The target is a DUF4440 domain-containing protein.

Target sequence: MSLQTSPILTSNPTDEAAIRRILQQMVDAWKRGDGAAYAAVFTEDADYIAFNGTHFKGHQEIASSHQQLFDTFLKGTYLKGDIKSMRFLSPEIALVHANYGIVDSWRTEVSLMRESIETFVALKRNGEWLFTAFHITRVQHRNWLQWVLYAIALRFSR

Starting binder: MTKREKELLEQIESYAFQISLAIKALSSDSDSEDSKIVAAYVDDDDLIELIINLVKNTIEYIEELS

Co-folded model of the target and the binder:
Amino acid sequence: MSLQTSPILTSNPTDEAAIRRILQQMVDAWKRGDGAAYAAVFTEDADYIAFNGTHFKGHQEIASSHQQLFDTFLKGTYLKGDIKSMRFLSPEIALVHANYGIVDSWRTEVSLMRESIETFVALKRNGEWLFTAFHITRVQHRNWLQWVLYAIALRFSR
Amino acid sequence: MTKREKELLEQIESYAFQISLAIKALSSDSDSEDSKIVAAYVDDDDLIELIINLVKNTIEYIEELS
């Protein structure tokens, strides 16, 4: 009688946990405002594409741009969201979709106006998972009428 | 000044700073690397939301004074 091993299941659960861990490290680095730690979850040749098409290529561009943002525009913010799906394309490649938003440190909710969808490609090399590609898209569901309704809702949402 | 009033003013200052940076990033008048980097994280919807949040906090501050 052979003892059951689940090579696919063992690979997926352990690998899934590792990918969730580097995503959590990314989230934690943002909250600390640490650009080097934020970039550390990416490969040295990673492609980081912002929602407006700006391309940060590689570890140094990701680190320095985000350190500058964490010192200025993103100071005092944190990320809130969830992984929505994770699919293994091979034992060493995973496709991850998530929905995160940027939240001010004195708030607990992502506003409807800041919703986004993130796509990550995770790569396993030498036993370690890192992100090698990142692309973010803003969820567009606003027009002038929706802006008016949003402003009214904020007035009453204390 | 109460603790709550001070907190509200600090949040208003933070929003005002973010609004200033967002306006610079959305305009075409700056060559600075800082403005290009901020532009990767802000669009018109973000600027409008920052302004709405500033107004919300300002109203709350006025209510706290009364």
């Amino acid at each position: 009688m052979s003892l059951q091993t689940s090579p696919i299941l063992t690979s997926n659960p352990t690998d899934e946990a590792a990918i969730r861990r580097i995503l959590q490290q990314m989230v934690d680095a943002w909250k600390r405002g640490d650009g080097a730690a934020y970039a550390a979850v990416f490969t040295e040749d990673a492609d980081y594409i912002a929602f407006n098409g700006t391309h940060f290529k590689g570890h140094q561009e990701i680190a320095s741009s985000h350190q500058q943002l964490f010192d200025t525009f993103l100071k005092g913010t944190y990320l809130k969201g969830d992984i929505k799906s994770m699919r293994f394309l091979s034992p060493e490649i995973a496709l991850v979709h998530a929905n995160y938003g940027i939240v001010d440190s004195w708030r607990t909710e992502v506003s409807l106006m800041r919703e986004s969808i993130e796509t990550f490609v995770a790569l396993k090399r030498n036993g370690e998972w890192l992100f090698t590609a990142f692309h973010i898209t803003r969820v567009q569901h606003r027009n002038w009428l929706q802006w008016v309704l949003y402003a009214i809702a904020l007035r009453f949402s204390r | 000044m109460t603790k709550r009033e001070k907190e509200l003013l600090e949040q208003i200052e933070s929003y005002a700073f973010q609004i200033s940076l967002a306006i610079k990033a959305l305009s075409s008048d700056s060559d600075s690397e800082d403005s290009k980097i901020v532009a990767a994280y802000v669009d018109d919807d973000d600027l409008i939301e920052l302004i709405i949040n500033l107004v919300k906090n300002t109203i709350e501050y006025i209510e706290e004074l009364s």

All structures and binding outcomes here are computed predictions, with no measurements behind them.

## Round 1: L21->E/A40->F/D43->N

In the starting binder, the first parent, L21 rests against target T72 and F73, A40 against T54 and F56, and D43 touches F51 and forms a salt bridge with R138. The variant ranks worse and is dropped. F40 adds target A50, but E21 loses T72 and N43 loses the salt bridge, losses that may outweigh the gain.

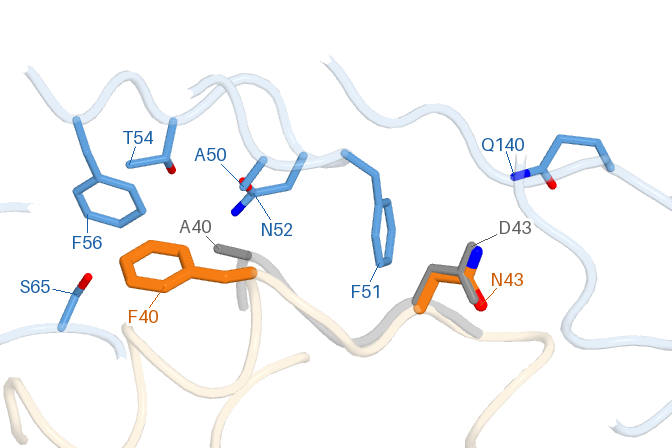
A40->F and D43->N near target A50, F51, T54 and F56, with old side chains gray, new ones orange and target residues blue. Dashes in these pictures mark polar contacts in a single prediction; the text counts only contacts that most of the models share.

## Round 2: Y41->L

Binder Y41, on helix 2, sits among target W30, H66, L69, F73, L74 and I102, hydrogen bonding to Y48 and H66. With leucine, computed binding goes down sharply, and the parent stays. The complex cannot be modelled reliably; leucine's shape may suit this largely hydrophobic pocket poorly.

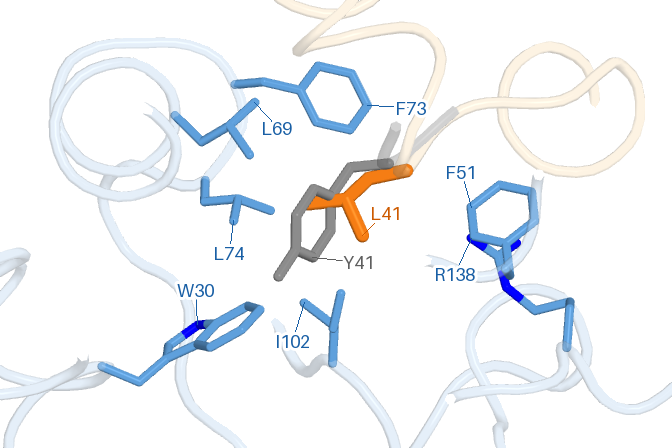
Y41->L among target W30, L69, F73, L74 and I102.

## Round 3: A40->L/K56->L

Binder A40 contacts target T54 and F56, while K56 on helix 3 lies near the like-charged target R107. This pair gives a much poorer predicted binder and is discarded. L40 adds target A50 and L69, and L56 reaches R155, but hydrogen bonds to target F73 and W147 disappear elsewhere. Bulk at position 40 may disturb the binder's seating, though neither substitution is isolated.

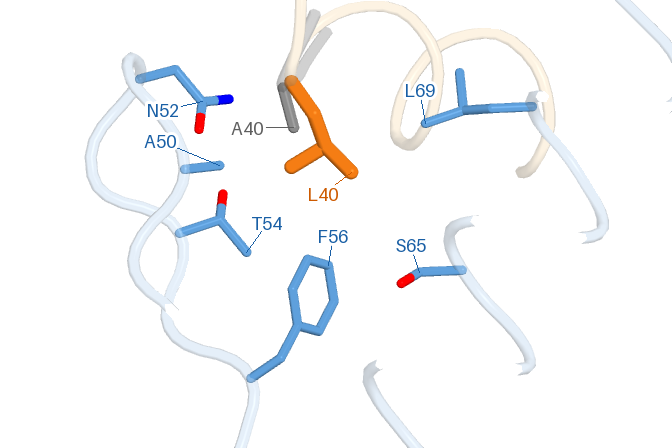
A40->L beside target A50, T54, F56 and L69.

## Round 4: Q18->Y/A22->F/D45->L

On helix 1, Q18 touches target F73 and hydrogen bonds to its backbone, while A22 grazes it. On helix 3, D45 hydrogen bonds to target W147. The result ranks worse, so the parent is kept. The binder shifts, with Y18 meeting target D104 and L112, F22 brushing L112, and L45 touching R114. The two new rings may be too large for the original arrangement.

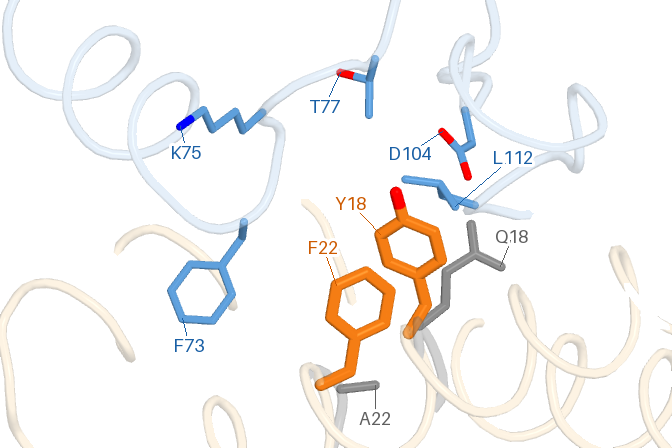
Q18->Y and A22->F near target F73, D104 and L112, with the old binder overlaid on the new pose.

## Round 5: E33->R

Binder E33, on helix 2, makes only glancing contact with target Q68. Reversing its charge leaves computed binding essentially unchanged, and the substitution is not adopted. R33 finds no lasting partner, suggesting that this position contributes little in this parent.

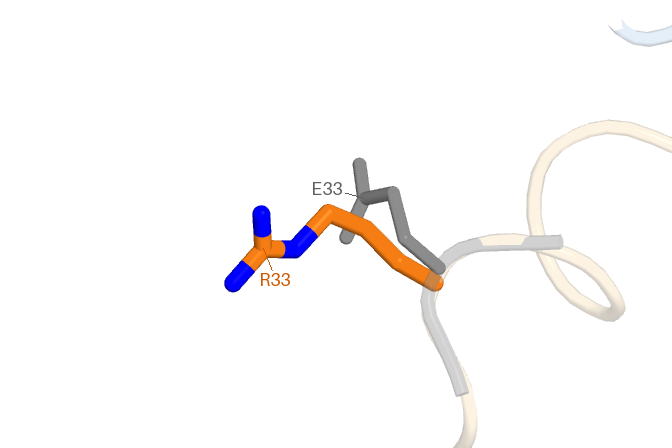
E33->R, with no target residue near enough to draw.

## Round 6: I37->A/V42->T/I52->E

I37 on helix 2 lies against target S65, Q68 and L69, loop residue V42 against F73, and I52 on helix 3 against W147, Y150 and L154. Computed binding goes down, and the parent remains. A37 retains only target L69, T42 still meets F73, and E52 merely skims Y150. Reduced hydrophobic packing is a likely cause.

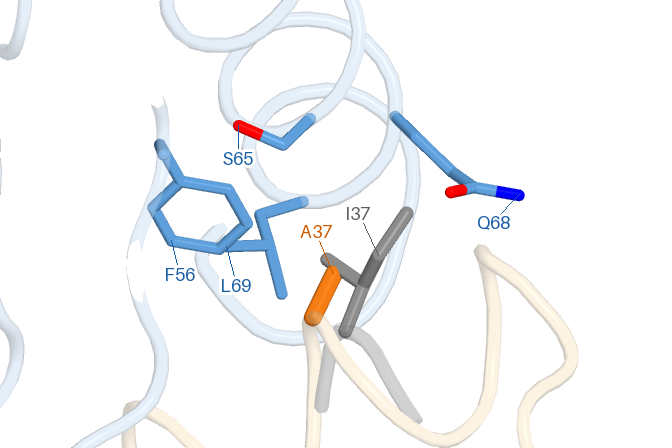
I37->A near target F56, S65, Q68 and L69.

## Round 7: F17->L/A40->S

Binder F17, on helix 1, leans on target T72, and A40 on T54 and F56. The variant ranks far worse and is set aside. No dependable bound structure emerges, so contacts cannot show which substitution is responsible.

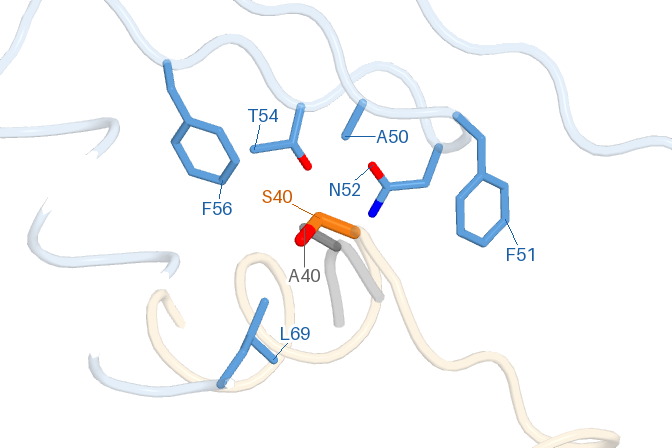
A40->S beside target A50, T54 and F56.

## Round 8: V42->A

V42, in the loop between binder helices 2 and 3, contacts target F73. Alanine makes a far poorer predicted binder and is not kept. Its placement on the target is uncertain, but valine's two extra methyl groups plausibly brace the loop against the aromatic ring.

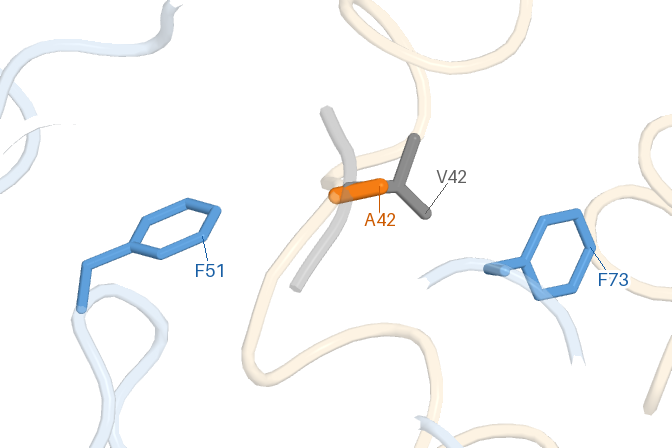
V42->A next to target F51 and F73.

## Round 9: D34->L/D46->I

D34 on helix 2 hydrogen bonds to target Q68, and D46 on helix 3 forms a salt bridge with target R138. The variant ranks better and becomes the parent. L34 only brushes target Q68 and T72, whereas I46 settles against F51 and R138, and binder D45 gains target M113. Added nonpolar contact may more than repay the lost polar bonds, although the two substitutions' effects cannot be separated.

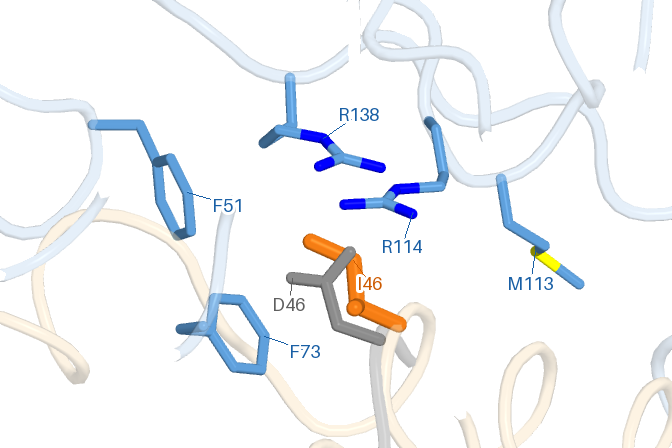
D46->I among target F51, M113, R114 and R138.

## Round 10: F17->M/E33->K/L34->V

In the new parent, F17 touches target T72, E33 hydrogen bonds to Q68, and L34 lightly contacts both. Computed binding falls, and all three substitutions are dropped. M17 and V34 keep their predecessors' partners, while K33 loses the hydrogen bond. That loss may contribute, as may removing the ring at position 17.

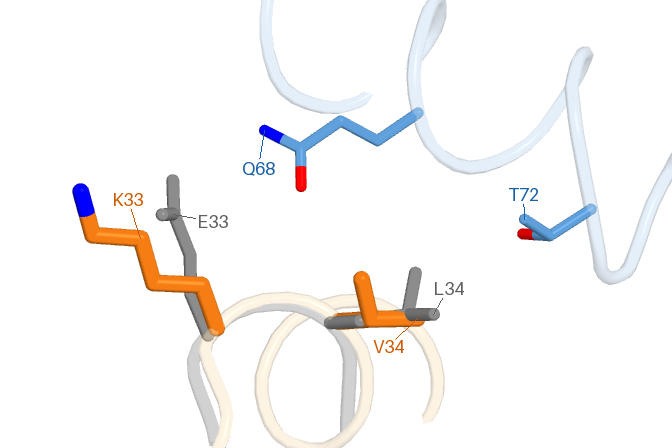
L34->V and E33->K near target Q68 and T72.

## Round 11: S14->M/V42->F

Binder S14, on helix 1, just reaches target W106, and V42 lies against F73. This combination ranks much worse, leaving the parent in place. M14 now engages target W106 and F42 keeps F73, but binder Y41 loses its own contact with F73. The larger loop residue may crowd its neighbor.

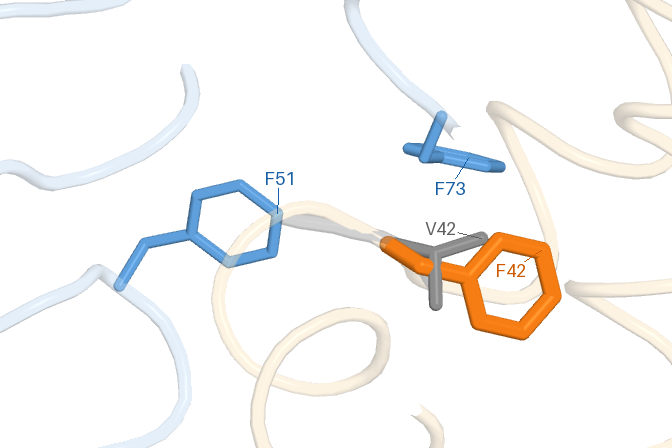
V42->F beside target F51 and F73.

## Round 12: I37->M/V42->M/I52->V

In this parent, I37 contacts target S65 and L69, V42 contacts F73, and I52 has no consistent partner. The variant is a poorer predicted binder and is not carried forward. M37 adds target Q68, M42 retains F73, and V52 meets Y150 and L154. These contacts do not explain the decline, though every variant lacking V42 has ranked worse.

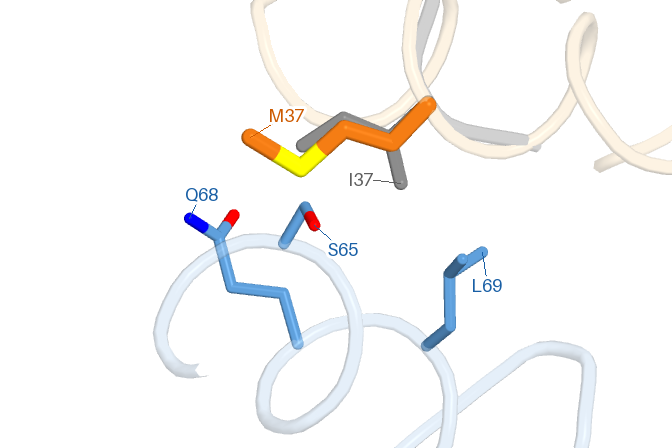
I37->M against target S65, Q68 and L69.

## Round 13: Q11->W/A40->S/Y41->I

Binder Q11, on helix 1, touches target W106, A40 touches T54 and F56, and Y41 fills its pocket, bonding to target Y48 and H66. The variant ranks about level with the parent, which is retained. W11 spans target W106 and R107, and S40 keeps alanine's partners. I41 holds target F73, L74 and I102, and its backbone hydrogen bonds to R138. The gains may offset the lost tyrosine contacts, so Y41 appears replaceable in some settings.

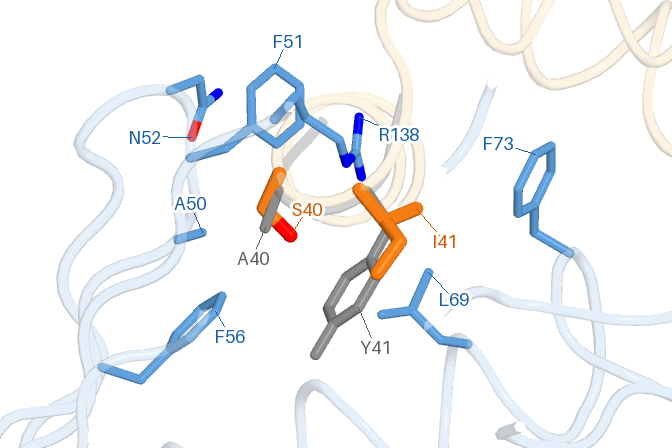
Y41->I and A40->S near target F56, L69, F73 and R138.

## Round 14: I37->L

Binder I37 rests on target S65 and L69. With leucine, computed binding goes up, giving a new parent. L37 keeps both partners and adds target F56 and Q68. Elsewhere, binder Q18 regains its hydrogen bond to the target F73 backbone, and binder E49 forms a salt bridge with target R114. Since the two side chains are the same size, leucine's branching probably fits this surface better.

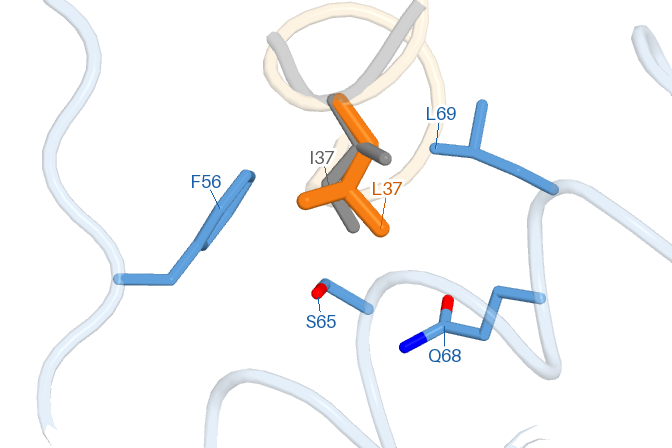
I37->L against target F56, S65, Q68 and L69.

## Round 15: S20->A/K36->R/A39->L

Neither S20 on helix 1 nor K36 on helix 2 contacts the target consistently, while the backbone of binder A39 hydrogen bonds to target N52. The result is a better predicted binder, and all three substitutions are kept. A20 still has no regular partner, R36 grazes target T54, and L39 preserves the backbone bond. The contacts offer little explanation; greater helix stability is one possibility.

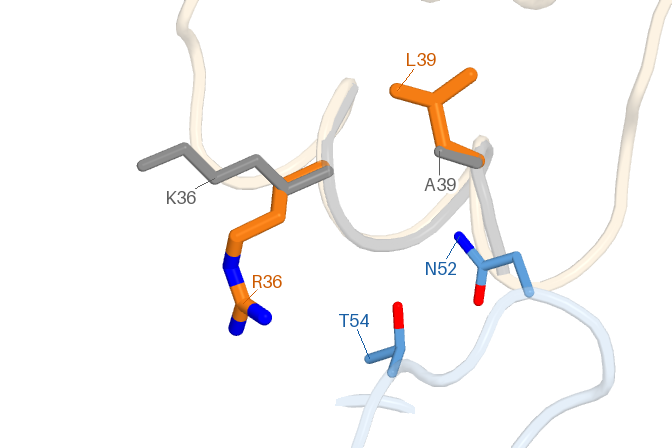
A39->L and K36->R near target N52 and T54.

## Round 16: Q18->K/N53->D

Binder Q18 lies against target F73 and bonds to its backbone, while N53 on helix 3 skims target R107. The pair ranks better and is adopted. K18 still touches target F73 but hydrogen bonds to the K75 backbone. D53 forms a salt bridge with target R107, despite lying near the like-charged D104. Either new polar interaction could account for the gain.

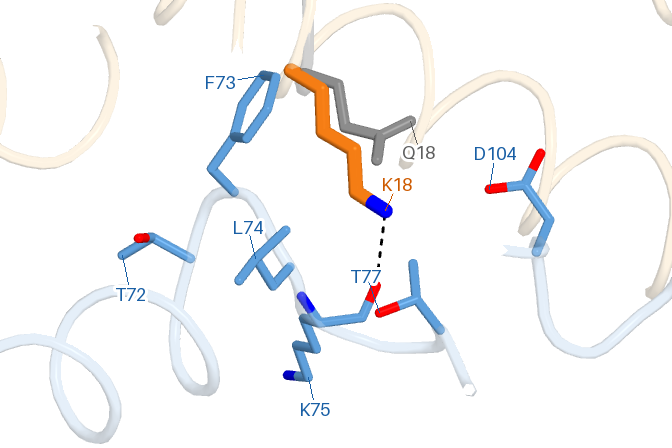
Q18->K near target F73, K75 and D104.

## What the predictions favor

The best design is that of round 16, carrying Q18->K/S20->A/D34->L/K36->R/I37->L/A39->L/D46->I/N53->D. It ranks far better than the starting binder, and its interface is modelled with confidence.

Final binder: MTKREKELLEQIESYAFKIALAIKALSSDSDSELSRLVLAYVDDDILIELIIDLVKNTIEYIEELS

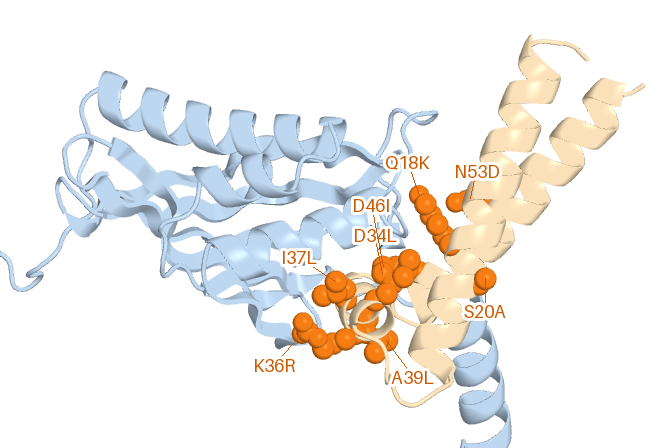
The final complex, with the target pale blue, the binder pale orange and side chains that differ from the start as orange spheres.

The predictions favor a hydrophobic center around target F73, supplied by binder L21, V38, Y41, V42 and L50. Single substitutions give the clearest preferences: leucine over isoleucine at 37, valine over alanine at 42, and tyrosine over leucine at 41, although isoleucine at 41 is tolerated in one combination. Combined substitutions suggest a small residue at 40, facing target T54 and F56, and a hydrophobic one at 46, beside target F51.

Around this center, the favored design pairs binder D43, E49 and D53 with target R138, R114 and R107, respectively. Binder Y15 hydrogen bonds to target D104, W106 and R107, and K18 to the target K75 backbone.

The predictions argue against replacing binder V42, even when contact with target F73 survives. More tentatively, they disfavor bulk at binder position 40, alanine at 37 and paired aromatic rings at 18 and 22. Added contacts alone do not ensure better predicted binding.